# Side-chain swaps in a nanobody against a DUF1934 protein

The target was a DUF1934 domain-containing protein from Ligilactobacillus saerimneri.

Target sequence: MEKYDVQVEITTRQETHDKQVENYHRKFTGQLVNKGEATYIRYREEDGTRVMFKLVTDDQVMLTRTTGQHRTALQFDTTATKVTNHYHTPYGMIELVTRTTRLDHVLDLTKQPQGHLAIDYRLYQGISLLGEYKIRLQFKA

Starting nanobody, numbered sequentially rather than by an antibody scheme: QLQLVESGGGLVQAGGSMRLSCAASRNFNILFMGWHRQAPGKQRELVAKINSSGTDYADSVKGRFTISRDNTKNTVYLQMNSLKVEDTAVYYCAAIEADYSALYWGQGTQVTVSS

Predicted complex (target, then binder):
Amino acid sequence: MEKYDVQVEITTRQETHDKQVENYHRKFTGQLVNKGEATYIRYREEDGTRVMFKLVTDDQVMLTRTTGQHRTALQFDTTATKVTNHYHTPYGMIELVTRTTRLDHVLDLTKQPQGHLAIDYRLYQGISLLGEYKIRLQFKA
Amino acid sequence: QLQLVESGGGLVQAGGSMRLSCAASRNFNILFMGWHRQAPGKQRELVAKINSSGTDYADSVKGRFTISRDNTKNTVYLQMNSLKVEDTAVYYCAAIEADYSALYWGQGTQVTVSS
């Protein structure tokens, strides 16, 4: 297991079905972790929420968010038409569907790790489109 | 990240009414909003929740409390009527945002019901 401190720059764009657009841009100090065949990029947001991107394969990434004991995840998979995500909340079971239209990552994992990740997806609840999303993450040791 | 700010708490006599407000910092794909409370020495409990399909309430507050949402102001309300001393608690607003599926909490507002 190899662990590196990295600077993480993340940009997201989301567009709702009614054409409202929100852009988000933040920088964090985080970690890159190599463990087995997976690479993990993780950081904390200002409210203490822990964020982790797990780069499982060239075609599969999992995004996890943890706030206290509450943990949620979205899976992105370009080899599947869609992925159904389930998790429990105090308000009941939530089912969200991701349709991933782009998933790219370029990693330089030598002694000074750096790279980037791009994810484009549509998010659904049942058959209802909630919006279209773009995630851009860059990291550098 | 989503921020939730509660207001409207304070001191009220038993039998009285009070309205709590919770303002969300953005109005994107919030799947659920709700109110929880924590009385001294007790665990936090769900009081009321609202989504696109409707509302639901804890048995202890049914008929007395009403949750509502103002879609134009990113705000959810809890109207509390016929208040009892056992309603004394810190009331927390909570929301689930679809994109990250995270549960967000406010900082809480104290409600004290005196006899």

All structures and outcomes below came from computational prediction, and none was measured in an experiment.

## Round 1: K49V and S101N

In the binder's CDR2, K49 lay against target Y91 and hydrogen-bonded to its backbone. S101 in CDR3 contacted target T72 and Y87, bonding to both. Together, K49V and S101N were predicted to impair binding, so the starting design remained the parent, the best design so far. The variant could not be placed reliably on the target. Valine cannot supply lysine's side-chain hydrogen bond, and asparagine may have crowded the serine site.

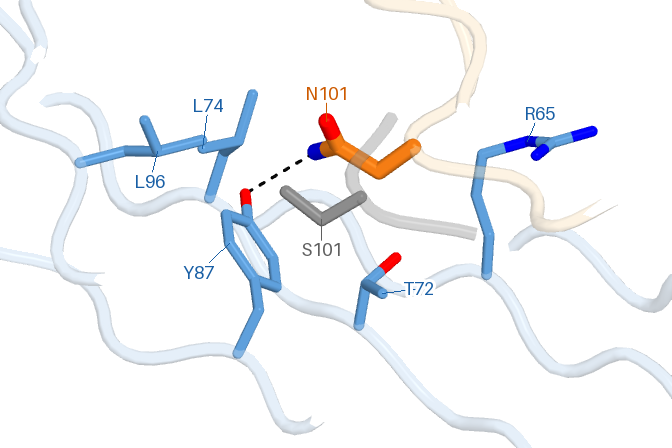
S101N, with the old side chain in gray, the new one in orange, and target R65, T72, L74 and Y87 in blue. In every panel, a dashed line is a polar contact in that particular model; some don't hold up in repeat predictions, and the text doesn't count them.

## Round 2: N29W and S101E

N29W replaced a CDR1 residue that touched target L130 and hydrogen-bonded to Y133, while S101E altered the serine beside target T72 and Y87. Predicted binding was impaired, and the parent was kept. No dependable complex emerged, but bulk at position 29 or a charge near the partly hydrophobic surroundings of position 101 could have been responsible.

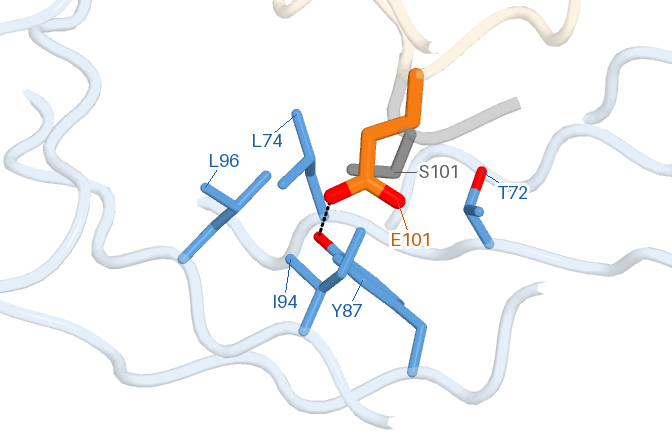
S101E among target T72, L74, Y87, I94 and L96.

## Round 3: N29M and L103Y

N29M removed the amide that bonded to target Y133, and L103Y enlarged a CDR3 leucine resting against target H70, P90 and Y91. The pair was predicted to impair binding and was dropped. Its binding geometry was uncertain, leaving a lost hydrogen bond and a poorly accommodated ring as possible causes.

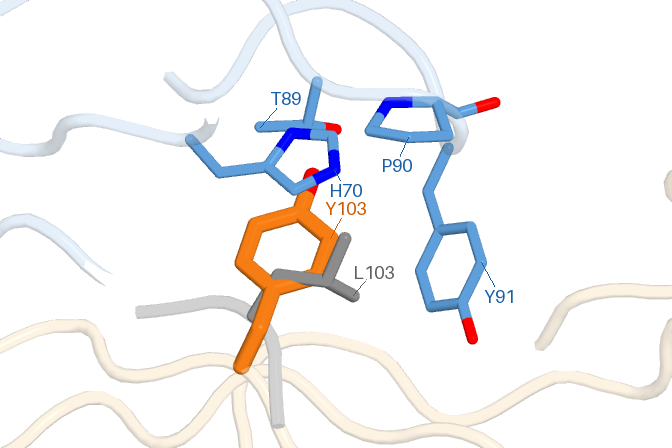
L103Y beside target H70, T89, P90 and Y91.

## Round 4: F28Y and L31V

Both swaps fell in CDR1, where F28 lay across target Q14, T16, Q20 and E22, and L31 met target I94 and L96. F28Y with L31V impaired modelled binding, and the parent stood. The new contacts could not be assigned. The shorter valine may have fallen short of its hydrophobic partners, although an effect of the added hydroxyl could not be excluded.

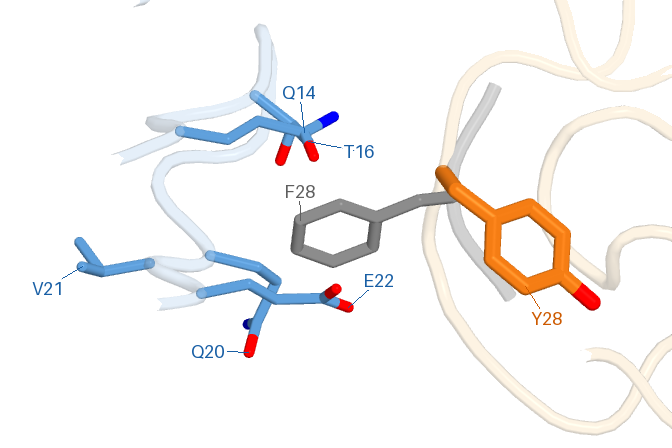
F28Y near target Q14, T16, Q20 and E22.

## Round 5: F28N and N29V

F28N removed the CDR1 ring from the polar patch around target Q14, and N29V replaced the amide beside target L130 and Y133. Predicted binding was essentially unchanged, and the parent was retained. N28 hydrogen-bonded to target Q14, while V29 rested against T16 and L130. These contacts may have offset those lost, suggesting that neither original side chain was indispensable.

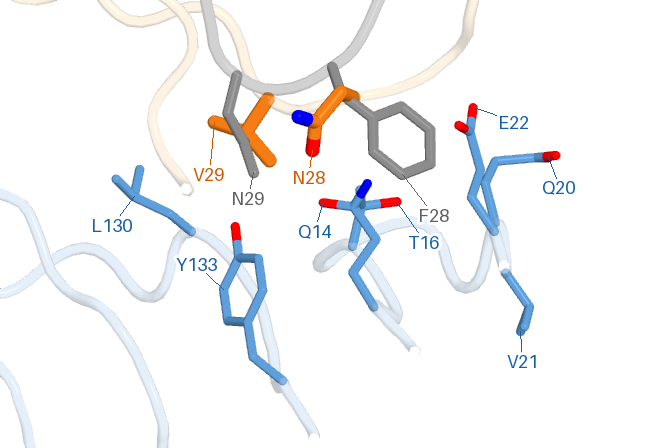
F28N and N29V with target Q14, T16, E22, L130 and Y133.

## Round 6: N27I and A102D

N27 in CDR1 only grazed target Q20, and A102 in CDR3 made marginal contact with target R65, H70 and T72. The combination of N27I and A102D was predicted to improve binding and became the parent. D102 lay against target R65 and formed a salt bridge with it, whereas I27 merely brushed Q20, E22 and Y24. Contact with target T16 passed from binder F28 to N29. The new charge pair was the likeliest source of the gain, although neither swap was tested alone.

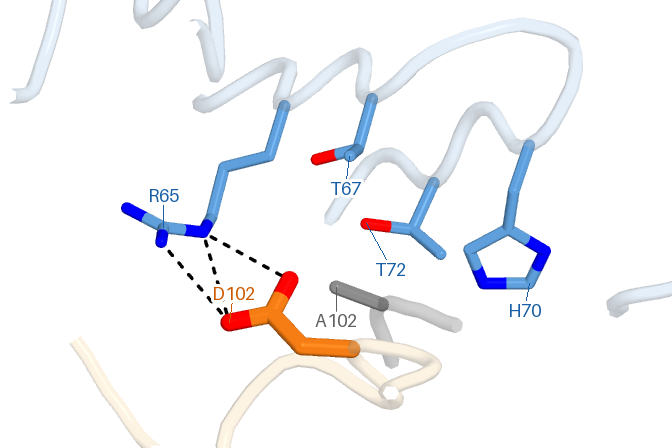
A102D with target R65, T67, H70 and T72.

## Round 7: F32Y, A94L and D102E

Binder F32 in CDR1 touched target Y91 and I94. In CDR3, A94 sat against Y91 and bonded to it through its own backbone, and D102 paired with target R65. F32Y, A94L and D102E together were predicted to impair binding severely, and none was kept. The model gave no trustworthy arrangement. Leucine may have intruded on the space for target Y91, or the longer glutamate may have misplaced an otherwise conserved charge.

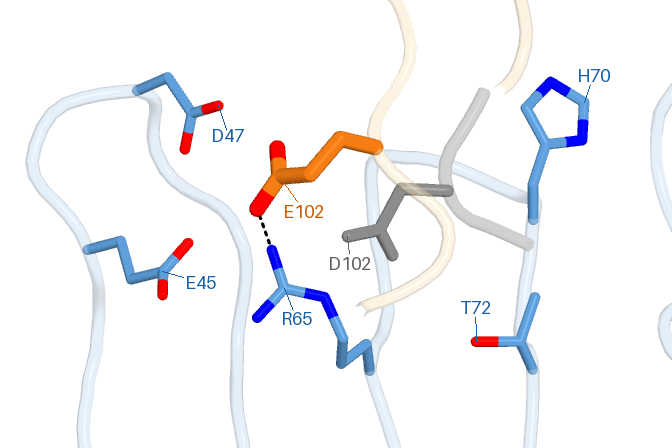
D102E near target E45, D47, R65, H70 and T72.

## Round 8: A94W and Y100Q

Within CDR3, A94W enlarged the alanine next to target Y91. Y100Q removed a ring that contacted target L63, R65, L74 and I135, at a position whose backbone bonded to T72. Computed binding was greatly impaired, leaving the parent unchanged. Although the complex was unresolved, a second setback involving bulk at position 94 was consistent with limited room there. Glutamine would also be expected to cover the hydrophobic strand surface less well than tyrosine.

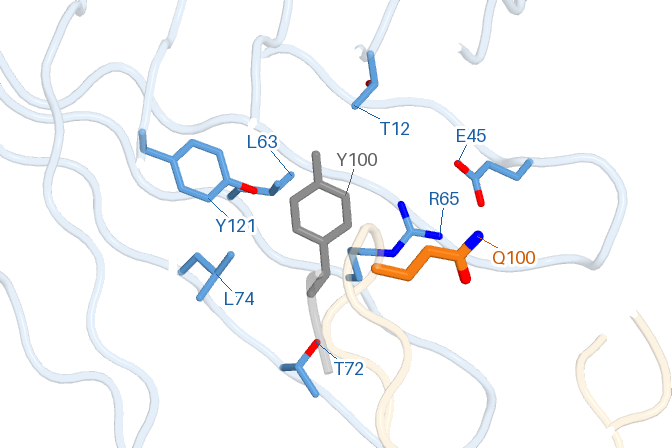
Y100Q with target L63, R65, T72 and L74.

## Round 9: N29R and L31Y

In the parent's CDR1, N29 touched target T16 and hydrogen-bonded to Y133 and the L130 backbone, while L31 met target I94 and L96. N29R with L31Y was predicted to impair binding sharply and was discarded. No reliable contacts were available to explain this. Both replacements were larger, so they may have displaced the loop and its hydrogen bonds.

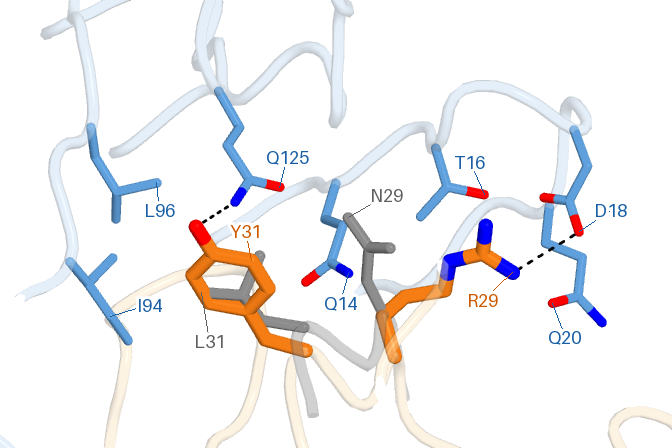
N29R and L31Y near target Q14, T16, I94 and L96.

## Round 10: A98V, D99Y and D102G

These swaps altered CDR3, where A98 touched target L130, D99 touched Y133, and D102 paired with R65. The set was predicted to impair binding and was not carried forward. V98 met target L123, and Y99 reached T12, L63 and I135 while bonding to R65 through its backbone. G102 only skimmed target T72. The salt bridge disappeared, as did the hydrogen bonds from binder Y100 to target T72 and from binder N29 to target L130. These losses probably outweighed the added contacts, which included a bond from N29 to target Q14.

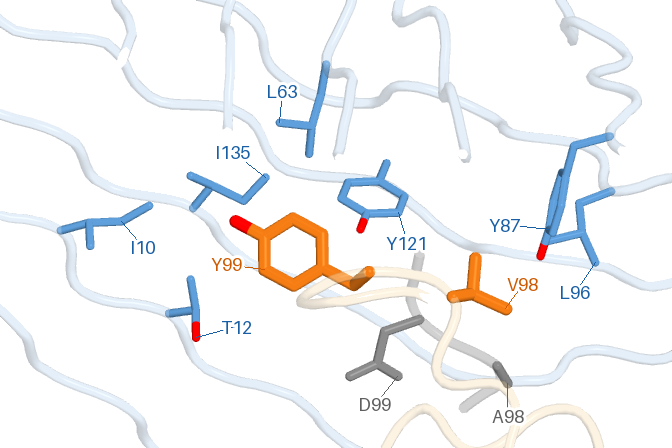
D99Y and A98V with target T12, L63, L96, Y121 and I135.

## Round 11: D102Y and L103A

D102Y removed the CDR3 charge facing target R65, and L103A shortened the neighboring leucine that lay against target H70 and P90. A large impairment of binding was predicted, and the parent stayed. The variant had no well-defined placement. Giving up a salt bridge and adjacent nonpolar contact together plausibly loosened this end of the loop.

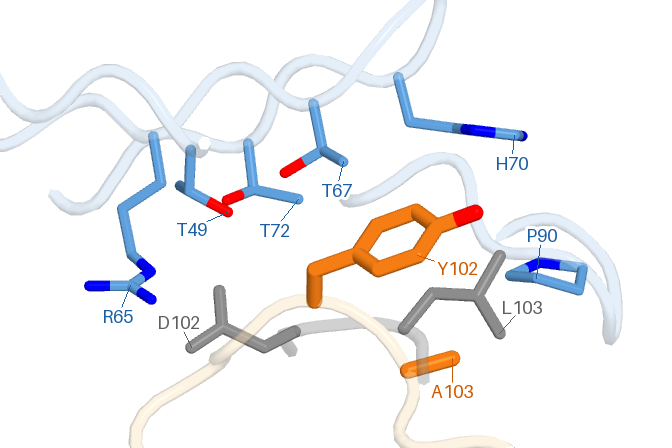
D102Y and L103A beside target R65, H70, T72 and P90.

## Round 12: F32Y, D99Q and Y100W

F32Y added a hydroxyl to the CDR1 ring beside target Y91 and I94. In CDR3, D99Q neutralized the residue touching target Y133, and Y100W enlarged the ring over L63, R65, L74 and I135. The trio was predicted to improve binding greatly and became the parent.

Y32 kept the same partners, and Q99 reached target Q14 as well as Y133. W100 exchanged target L74 for T12 and preserved the backbone bond to T72, while binder L31 gained contact with target L130. A longer, neutral side chain may have suited the surface near Y133 better than aspartate, but the swaps were not separated. The presence of F32Y here suggested that it had not been the main problem in round 7.

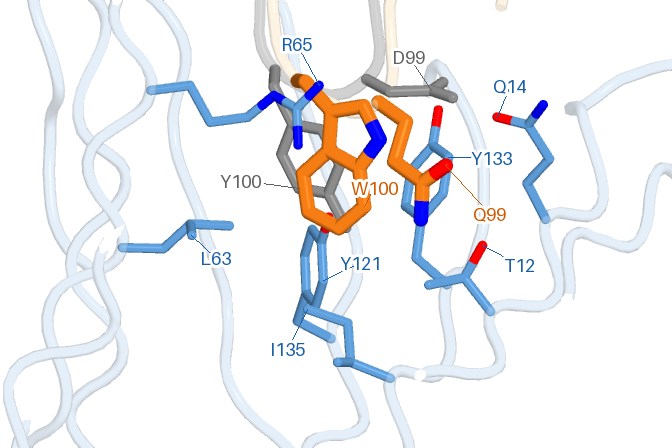
Y100W and D99Q with target T12, Q14, L63, R65, Y133 and I135.

## Round 13: Y32I and W100Y

Y32I replaced the CDR1 ring contacting target Y91 and I94. W100Y restored tyrosine where tryptophan had covered target T12, L63, R65 and I135. Predicted binding improved, and this variant became the parent. I32 touched only target Y91, and Y100 retained L63, R65 and the backbone bond to T72. These reduced contacts did not explain the gain. However, the design now differed from the round 6 parent only by F32I and D99Q, so its advantage over that parent did not require tryptophan.

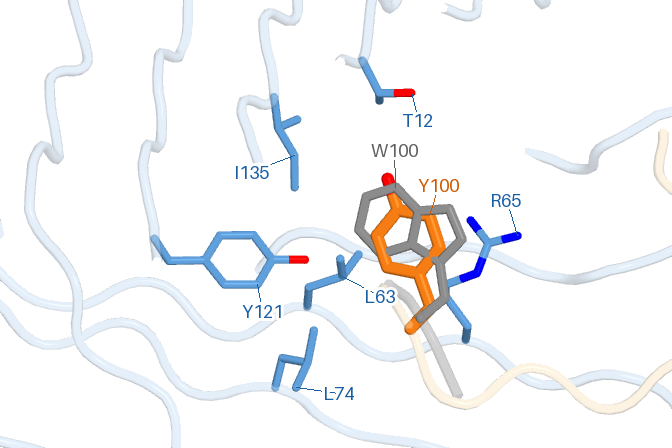
W100Y among target T12, L63, R65, L74 and I135.

## Round 14: F28E, A98W and Q99I

In this parent, F28 in CDR1 only brushed target Q14, and A98 in CDR3 sat loosely near target L96, L123, L130 and Y133. Q99 lay against Y133 and bonded through its backbone to target Y121. F28E, A98W and Q99I were jointly predicted to impair binding severely and were rejected. Without a credible complex, the cause remained open. Glutamate may have been repelled by target E22, tryptophan may have been too large, or branched isoleucine may have distorted CDR3.

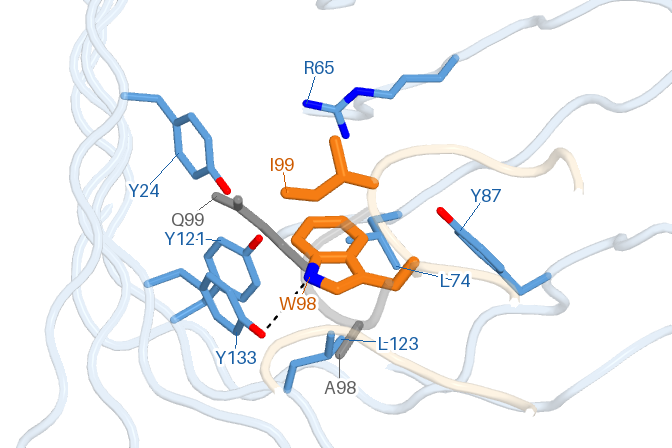
A98W and Q99I near target Y87, Y121, L123 and Y133.

## Round 15: F28V, M33T and Q99G

F28V and M33T changed CDR1 residues in faint contact with target Q14 and Y91, respectively. Q99G stripped the side chain from the CDR3 residue engaging target Y121 and Y133. Modelled binding was strongly impaired, and the parent was kept. V28 grazed target E22, and T33 remained marginal to Y91. G99 lost the Y121 hydrogen bond and close contact with Y133. That made position 99 the likeliest cause, perhaps through added flexibility, although the CDR1 swaps could have contributed.

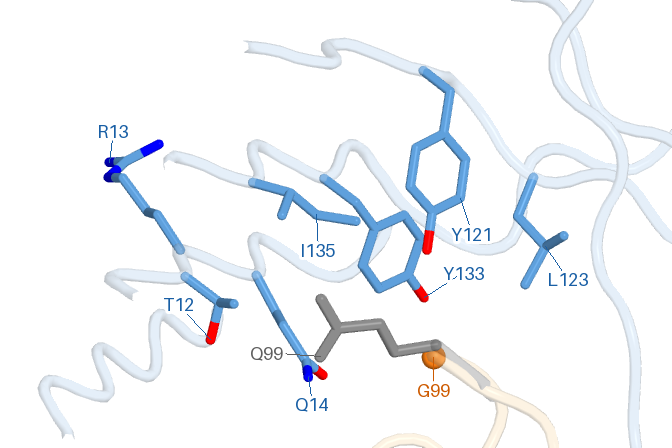
Q99G with target Q14, Y121, L123 and Y133.

## The resulting design and what the predictions favored

The round 13 design was the best overall. It carried N27I, F32I, D99Q and A102D, had a confidently modelled interface, and was predicted to bind far better than the starting nanobody.

Final sequence: QLQLVESGGGLVQAGGSMRLSCAASRIFNILIMGWHRQAPGKQRELVAKINSSGTDYADSVKGRFTISRDNTKNTVYLQMNSLKVEDTAVYYCAAIEAQYSDLYWGQGTQVTVSS

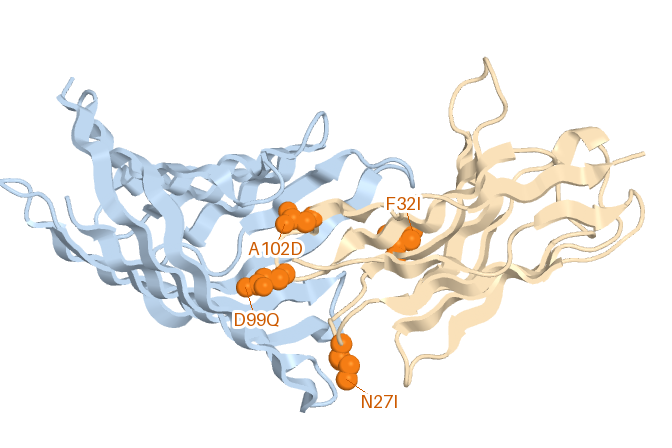
The final complex, with the target in pale blue, the binder in pale orange, and side chains that differ from the start as orange spheres.

The predictions favored a binder that surrounded the target's Y91 loop while laying CDR3 across the neighboring strands. Binder I32, H36, L46, K49, A94 and I96 enclosed Y91, with hydrogen bonds from G34, H36, K49 and A94, while L103 and W105 met target P90. Position 32 accepted either an aromatic or an aliphatic side chain.

Along CDR3, the favored pattern was neutral glutamine at 99 against target Y133, an aromatic ring at 100 over L63 and R65, small serine at 101 beside Y87, aspartate at 102 paired with R65, and leucine at 103 against H70 and P90. Backbone bonds from positions 99, 100 and 101 to target Y121, T72 and H70 accompanied this pattern. In CDR1, the best design retained R26 paired with target E22, N29 bonded to Y133, and L31 against L96.

The predictions disfavored designs with bulky residues at binder positions 29, 94 or 98, larger residues at 101, glycine at 99, or replacements for L31, K49, D102 or L103. Because every round combined swaps, these preferences were inferred from combinations rather than established for single residues.